The target is an ArsR family transcriptional regulator from Thermofilaceae.

Target sequence: MRAGGSYSASDDIEEEFASLVPRRSQGYLRVFVFFVKKYLEDPSQAFSAYAVEKEVASVSRARPILDWLARKGYLKVVEAGPVTYYRLNTEKRIVRLILDLFKQS

Starting minibinder sequence: SQAIQVELAKKIVAEADKEGDVEVMEVLAPLLRQLAKATGNPEATAVFADNIEIYKGYKPEYDKQKAKQNQ

The predicted pose of the binder on its target:
């Protein structure tokens, strides 16, 4: 049997957030975090909807999520012919701050 | 760099509050919680916990906007 994790001080906060945030938003979160992590690995990376669907578990239709994130300014559309590619939009200040925090952890 | 983490957390919450977009806050609130857990820094976690109060302030307006979208 594998032990779960130890209890943390933030578990009560997580429970409150889960009660307020609709389940549909979890896919948006997973996709955004995927792009943050990929940018930290290599800032030049861009991904199509198909690539996101292969790499992000439980996201079977990535295009609406990607388009939403792009509309809100968190991703940029990178035009490349018949396939649309996306990458993290580091011109948005909150995105840069989030990247900086990930680097500190 | 615990001080840097706290400073960044404060700036992130301030930027999120400036967004004022309740749809965006639906995604940002759990993200900030994930970041709080990742830091392992109690002071930074406390700053991010204040974000739940910001989200609670936006949720009534968000529910109102969602109802209007069905018209």
């Amino acid at each position: 049997m594998r032990a779960g994790g130890s209890y943390s001080a933030s578990d009560d906060i997580e429970e409150e957030f889960a009660s307020l945030v609709p389940r549909r938003s979890q896919g948006y979160l997973r996709v955004f975090v995927f792009f943050v992590k990929k940018y930290l690995e290599d800032p030049s990376q861009a991904f199509s909807a198909y690539a996101v669907e292969k790499e992000v578990a439980s996201v079977s239709r990535a295009r609406p999520i990607l388009d939403w994130l792009a509309r809100k300014g968190y991703l940029k559309v990178v035009e490349a012919g018949p396939v649309t590619y996306y990458r993290l939009n580091t011109e948005k200040r909150i995105v840069r701050l989030i990247l900086d925090l990930f680097k500190q952890s | 760099s615990q001080a840097i983490q706290v400073e960044l957390a404060k700036k992130i919450v301030a930027e999120a509050d400036k967004e004022g977009d309740v749809e965006v806050m639906e995604v940002l609130a759990p993200l900030l919680r994930q970041l709080a857990k990742a830091t392992g820094n109690p002071e930074a976690t406390a700053v991010f916990a204040d974000n739940i109060e910001i989200y609670k302030g936006y949720k009534p307006e968000y529910d109102k906007q969602k109802a209007k979208q069905n018209q």

Every structure and binding outcome described here comes from computational prediction rather than measurement.

In the first round, under A3E, predicted affinity for the target holds steady. Position 3 lies near the start of the binder's first helix, and neither alanine nor glutamate makes a lasting contact with the target from there. The added charge appears to have nothing to act on, and the starting sequence remains the working design.

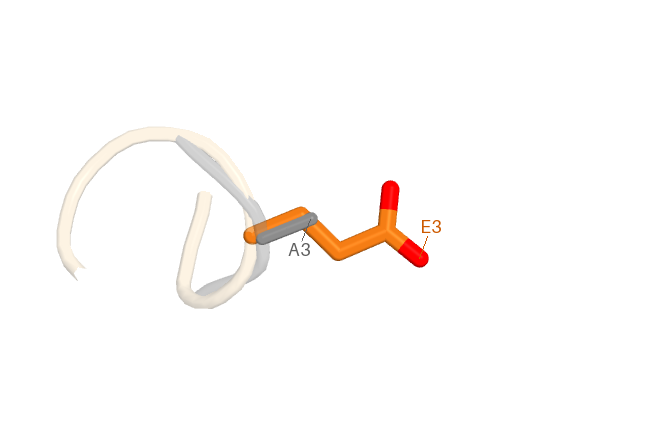
A3E, with the old side chain in gray and the new one in orange; target residues, blue in these close-ups, are too distant to be drawn here. These views use one predicted model apiece and draw its polar contacts as dashes; the text goes by what most predictions agree on, which may be fewer bonds.

Versus the working design, L35F is predicted to bind far better. In the binder's second helix, leucine lies against the target's I98, L101 and F102, while phenylalanine rests on L101 alone. Elsewhere, the binder's E23 gains a hydrogen bond to target W68 and its D21 settles against target K72, although a few contacts go, including a hydrogen bond from binder E19 to target Y74. A broad, rigid ring may seat the helix better on this hydrophobic surface, but the contacts alone do not explain so large a gain. L35F enters the working design.

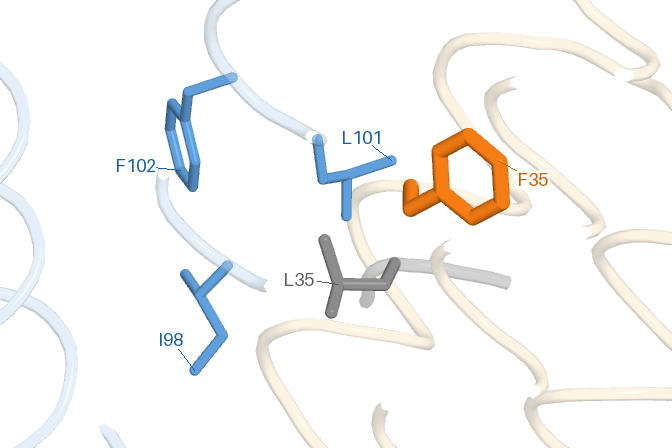
L35F beside the target's I98, L101 and F102.

Following A49P, the modelled complex is far less stable. Alanine in the binder's third helix touches the target's I13. Proline loses that contact, and the binder shifts on the target, with its E26 leaving target P22 and its A29 leaving target F17 as other contacts form. Proline cannot donate a backbone hydrogen bond, so a distorted helix is a likely cause. A49 stays.

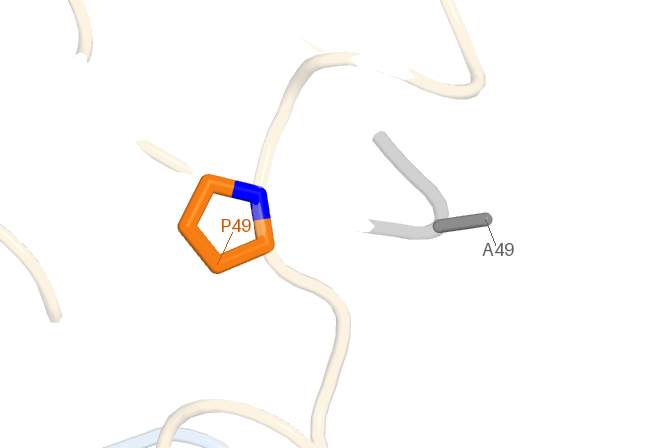
A49P, with the old binder laid onto the new pose and no target residue near enough to draw.

The binder is next altered by E19R, and its predicted grip is greatly loosened. Glutamate, late in the first helix, forms a salt bridge with the target's K92. With arginine, the binder cannot be placed reliably on the target, so there are no new contacts to read. Bringing a positive charge up to a lysine plausibly turns attraction into repulsion, and the edit is dropped.

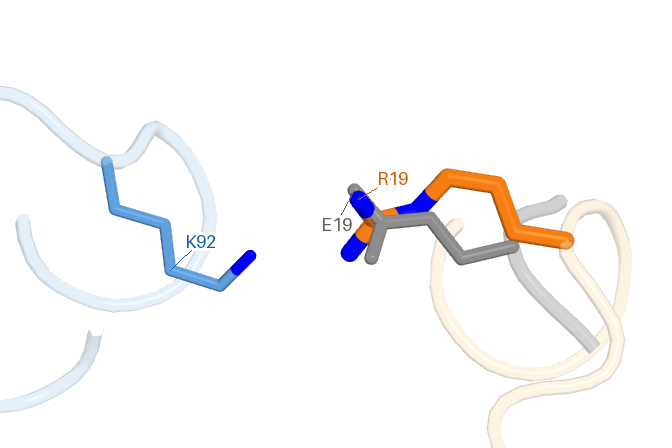
E19R laid onto the earlier design's pose, with the target's K92.

With K37M in place, the target is predicted to be engaged about as well as by the working design. This lysine of the second helix forms a salt bridge with the target's E14 in the starting complex, but only grazes it in the working design. Methionine has no persistent partner. So marginal a charge pair seems to cost little when removed, and with nothing gained, K37 is retained.

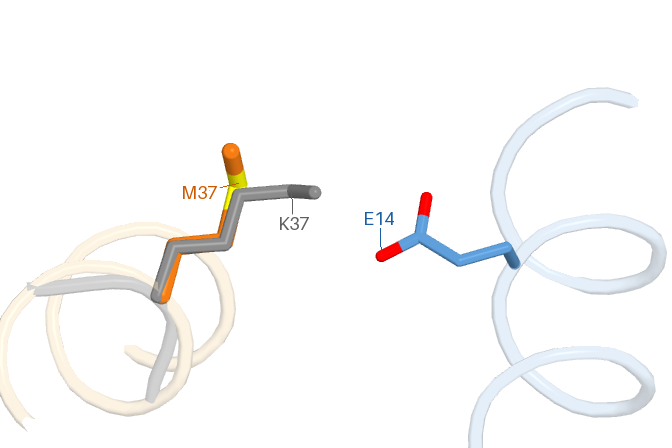
K37M near the target's E14.

Following K56Q, the binder is expected to bind much less tightly. Lysine in the third helix lies along the target's E16 and L20 and forms a salt bridge with E16. Glutamine, shorter and neutral, only brushes E16. Some contacts appear elsewhere, but the binder's D21 and E23 also lose their close fit against target K72. Lysine probably serves twice here, offering a charged tip to the acid and a hydrocarbon stem to the leucine. The edit is not kept.

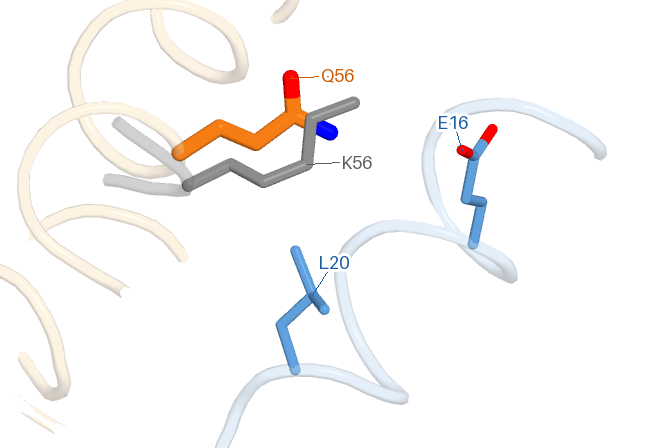
K56Q with the target's E16 and L20.

Under K56T, computed affinity falls sharply. Threonine holds neither of the lysine's target partners, E16 and L20, and the binder moves to a different pose in which its E23 loses the hydrogen bond to target W68. Threonine's branched side chain is also a poor fit for a helix, but the similar result with glutamine points to lost charge and reach as the shared cause. K56 remains.

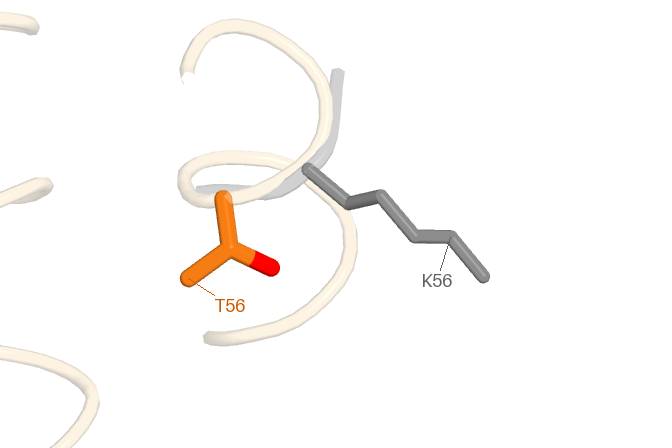
K56T, with the old binder laid onto the new pose and no target residue within drawing range.

Compared with the working design, E15P is predicted to bind far worse. Glutamate in the first helix rests against the target's R93 and I94 and pairs its charge with R93. The proline variant yields no trustworthy arrangement of the complex. It removes a salt bridge and also puts a helix breaker into a segment that runs along the target, two effects this round cannot separate. It is discarded.

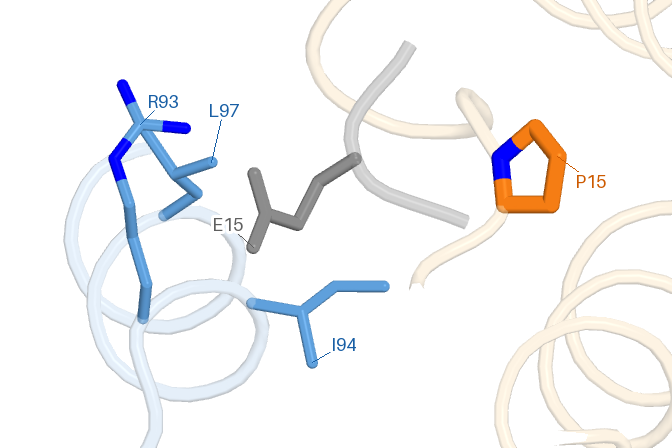
E15P laid onto the earlier design's pose, with the target's R93, I94 and L97.

Following N51F, the modelled complex is more stable. Neither asparagine nor phenylalanine at this position in the third helix keeps a contact with the target. The differences lie elsewhere: the binder's V24 regains a contact with target W68, and its E26 gains a backbone hydrogen bond to target S25, while its E23 and I52 give up some packing. The ring may firm up the binder's own fold, though the interface contacts do not establish this. N51F joins L35F in the working design.

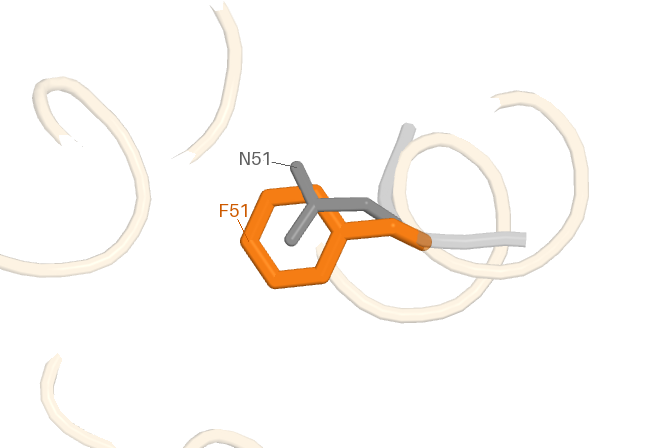
N51F, with no target residue close enough to appear.

The binder is altered by V24A, and its predicted grip stays much as it was. Valine, early in the second helix, touches the target's W68, K72 and Y74. Alanine reaches only Y74, while the binder's L28 picks up target I94. That new contact may offset the loss, or the valine may contribute less than its position suggests. The working design keeps V24.

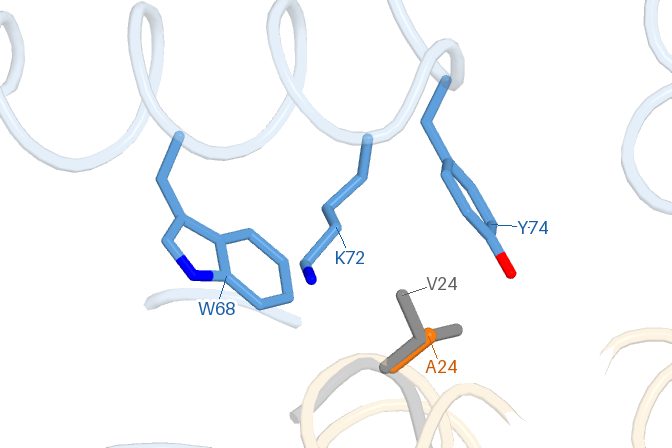
V24A among the target's W68, K72 and Y74.

With E15I in place, the modelled binder engages the target about as well as the working design does. Isoleucine preserves the glutamate's contacts with target R93 and I94 but cannot form the salt bridge. Nonpolar contact thus seems sufficient here, which suggests that proline's damage came mainly through the backbone. E15 is left in place.

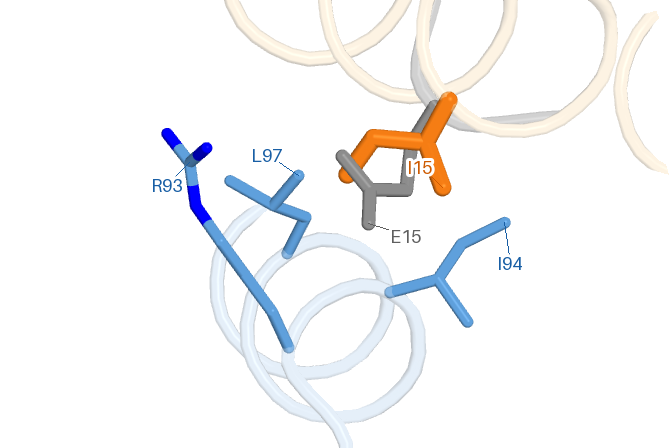
E15I with the target's R93, I94 and L97.

Following A16Y, the binder is expected to bind less tightly. Alanine in the first helix lies just within reach of the target's I94, and tyrosine makes fuller contact with it. Contacts then rearrange across the interface: the binder's L28 gains target F32 and Y74, but its V27, A29 and I52 lose target L29, V21 and I13, respectively. The large ring probably wins its local contact at the expense of the wider fit. Alanine is retained.

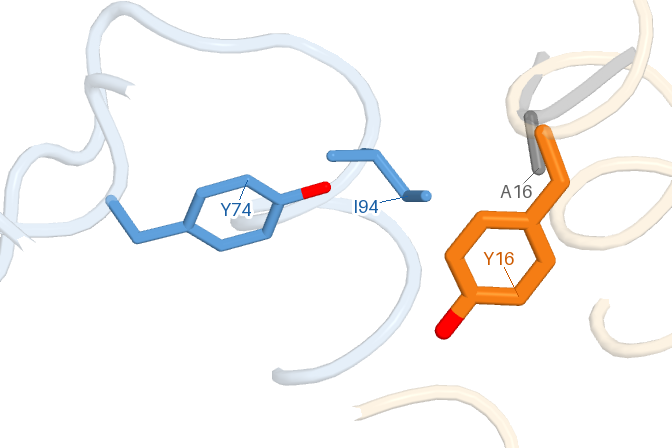
A16Y beside the target's Y74 and I94.

Under K11A, predicted affinity is essentially unchanged. Lysine in the first helix touches the target's L97, and alanine does the same. The part of the side chain nearest the backbone apparently supplies what is needed, with little help from the charged end. The edit is not carried forward.

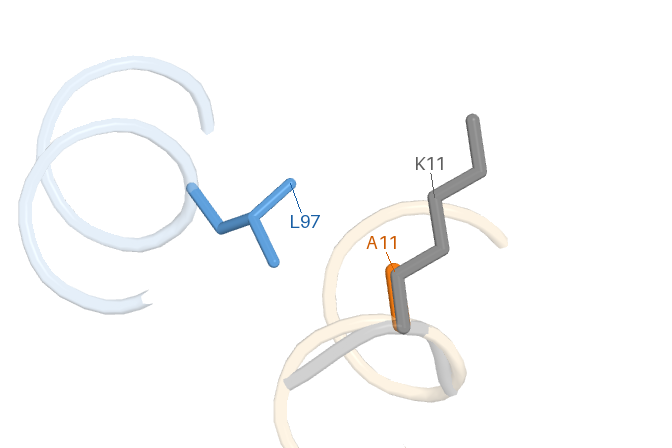
K11A next to the target's L97.

Against the working design, E19D is predicted to bind about equally well. Aspartate keeps the negative charge but is one carbon shorter, and the salt bridge to the target's K92 dwindles to a glancing contact. Taken with E19R, this suggests that the sign of the charge matters more than a closely formed pair. E19 stays.

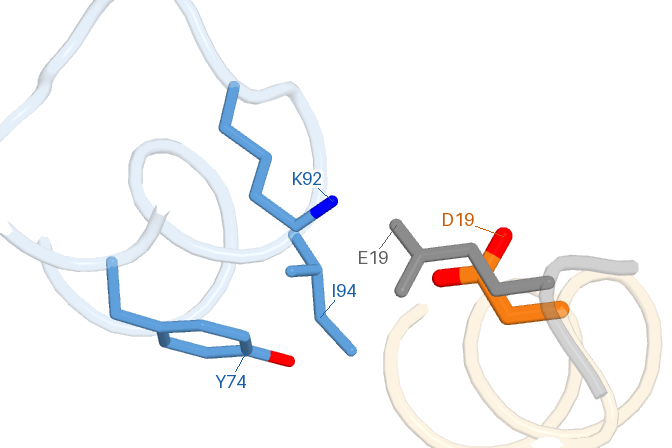
E19D with the target's Y74, K92 and I94.

Following Y55F, the computed complex is about as stable as before. Tyrosine in the third helix leans on the target's L20 and donates a hydrogen bond to its backbone. Phenylalanine keeps the ring contact without that bond, so the hydroxyl appears dispensable. The working design is unchanged.

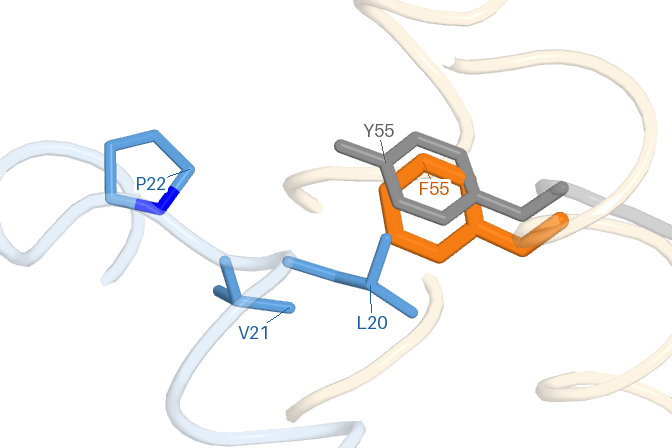
Y55F near the target's L20, V21 and P22.

The edit P30E leaves the binder's predicted grip about the same. Proline in the second helix touches the target's F17 and L29, and glutamate keeps both while adding target Q26. Elsewhere, the backbone hydrogen bond from binder E26 to target S25 and the salt bridge from binder K37 to target E14 are among the contacts lost. Gains and losses may cancel, and P30 is kept.

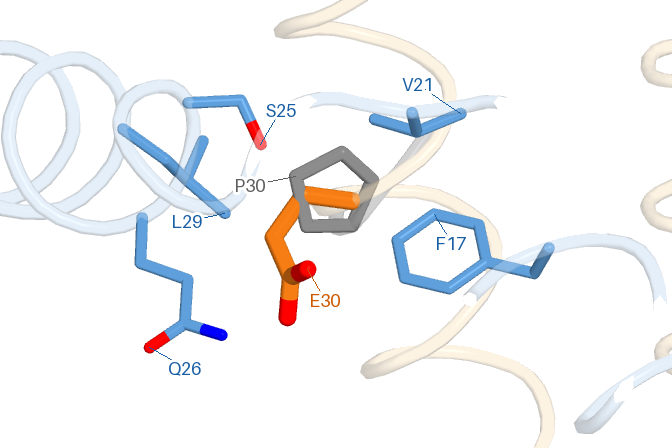
P30E with the target's F17, V21, S25, Q26 and L29.

With E53N in place, predicted engagement of the target roughly matches that of the working design. Glutamate in the third helix sits near the like charge of target E16, which neutral asparagine only skims. Removing the apparent repulsion brings no clear benefit, perhaps because water or the binder's nearby K56 already screens it. The edit is not adopted.

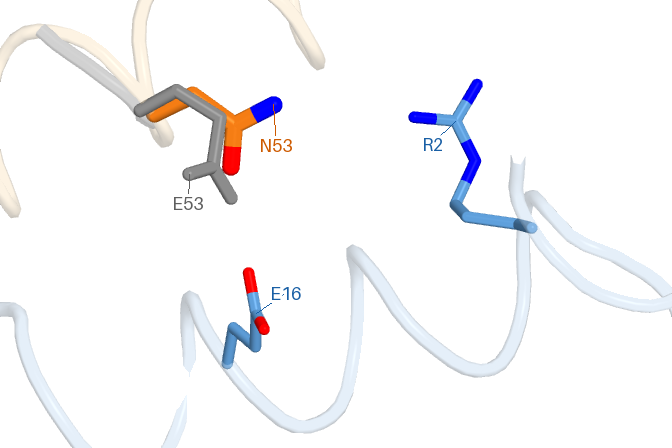
E53N with the target's R2 and E16.

The best design overall carries L35F and N51F. It is predicted to bind far better than the starting sequence, and its interface is modelled with confidence.

Final sequence: SQAIQVELAKKIVAEADKEGDVEVMEVLAPLLRQFAKATGNPEATAVFADFIEIYKGYKPEYDKQKAKQNQ

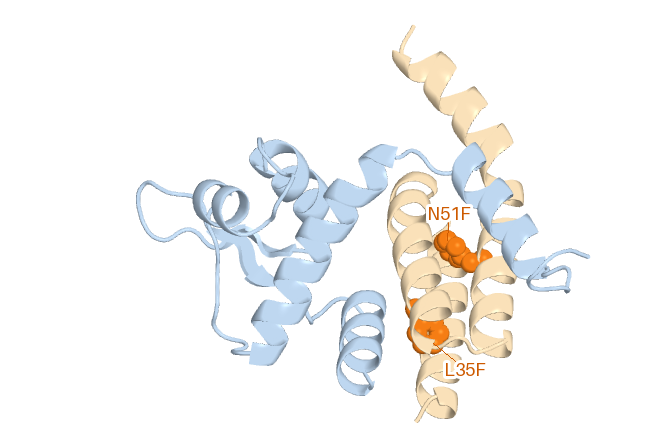
The whole final complex, with the target in pale blue, the binder in pale orange and the changed side chains, F35 and F51, as orange spheres.

For this target, the predictions favor a hydrophobic center bordered by complementary charges. The binder's L8, I12, L31 and F35 cover the target's I94, L97, I98, L101 and F102, while its A29, P30, F48, A49 and I52 meet the patch around target I13 and F17. Of these, position 35 is the one where an edit improves predicted binding, with phenylalanine preferred to leucine. Phenylalanine is also favored at binder position 51, apparently through an indirect effect.

At the border, the models favor a long, positive side chain at binder position 56, facing target E16 and L20, and an acid of either length at position 19, facing target K92. Binder positions 3, 11, 24, 30, 37, 53 and 55 each tolerate the substitution tried, and position 15 accepts isoleucine as well as glutamate. The predictions argue against proline at 15 or 49, a bulky ring at 16, a positive charge at 19 and a shorter, neutral side chain at 56.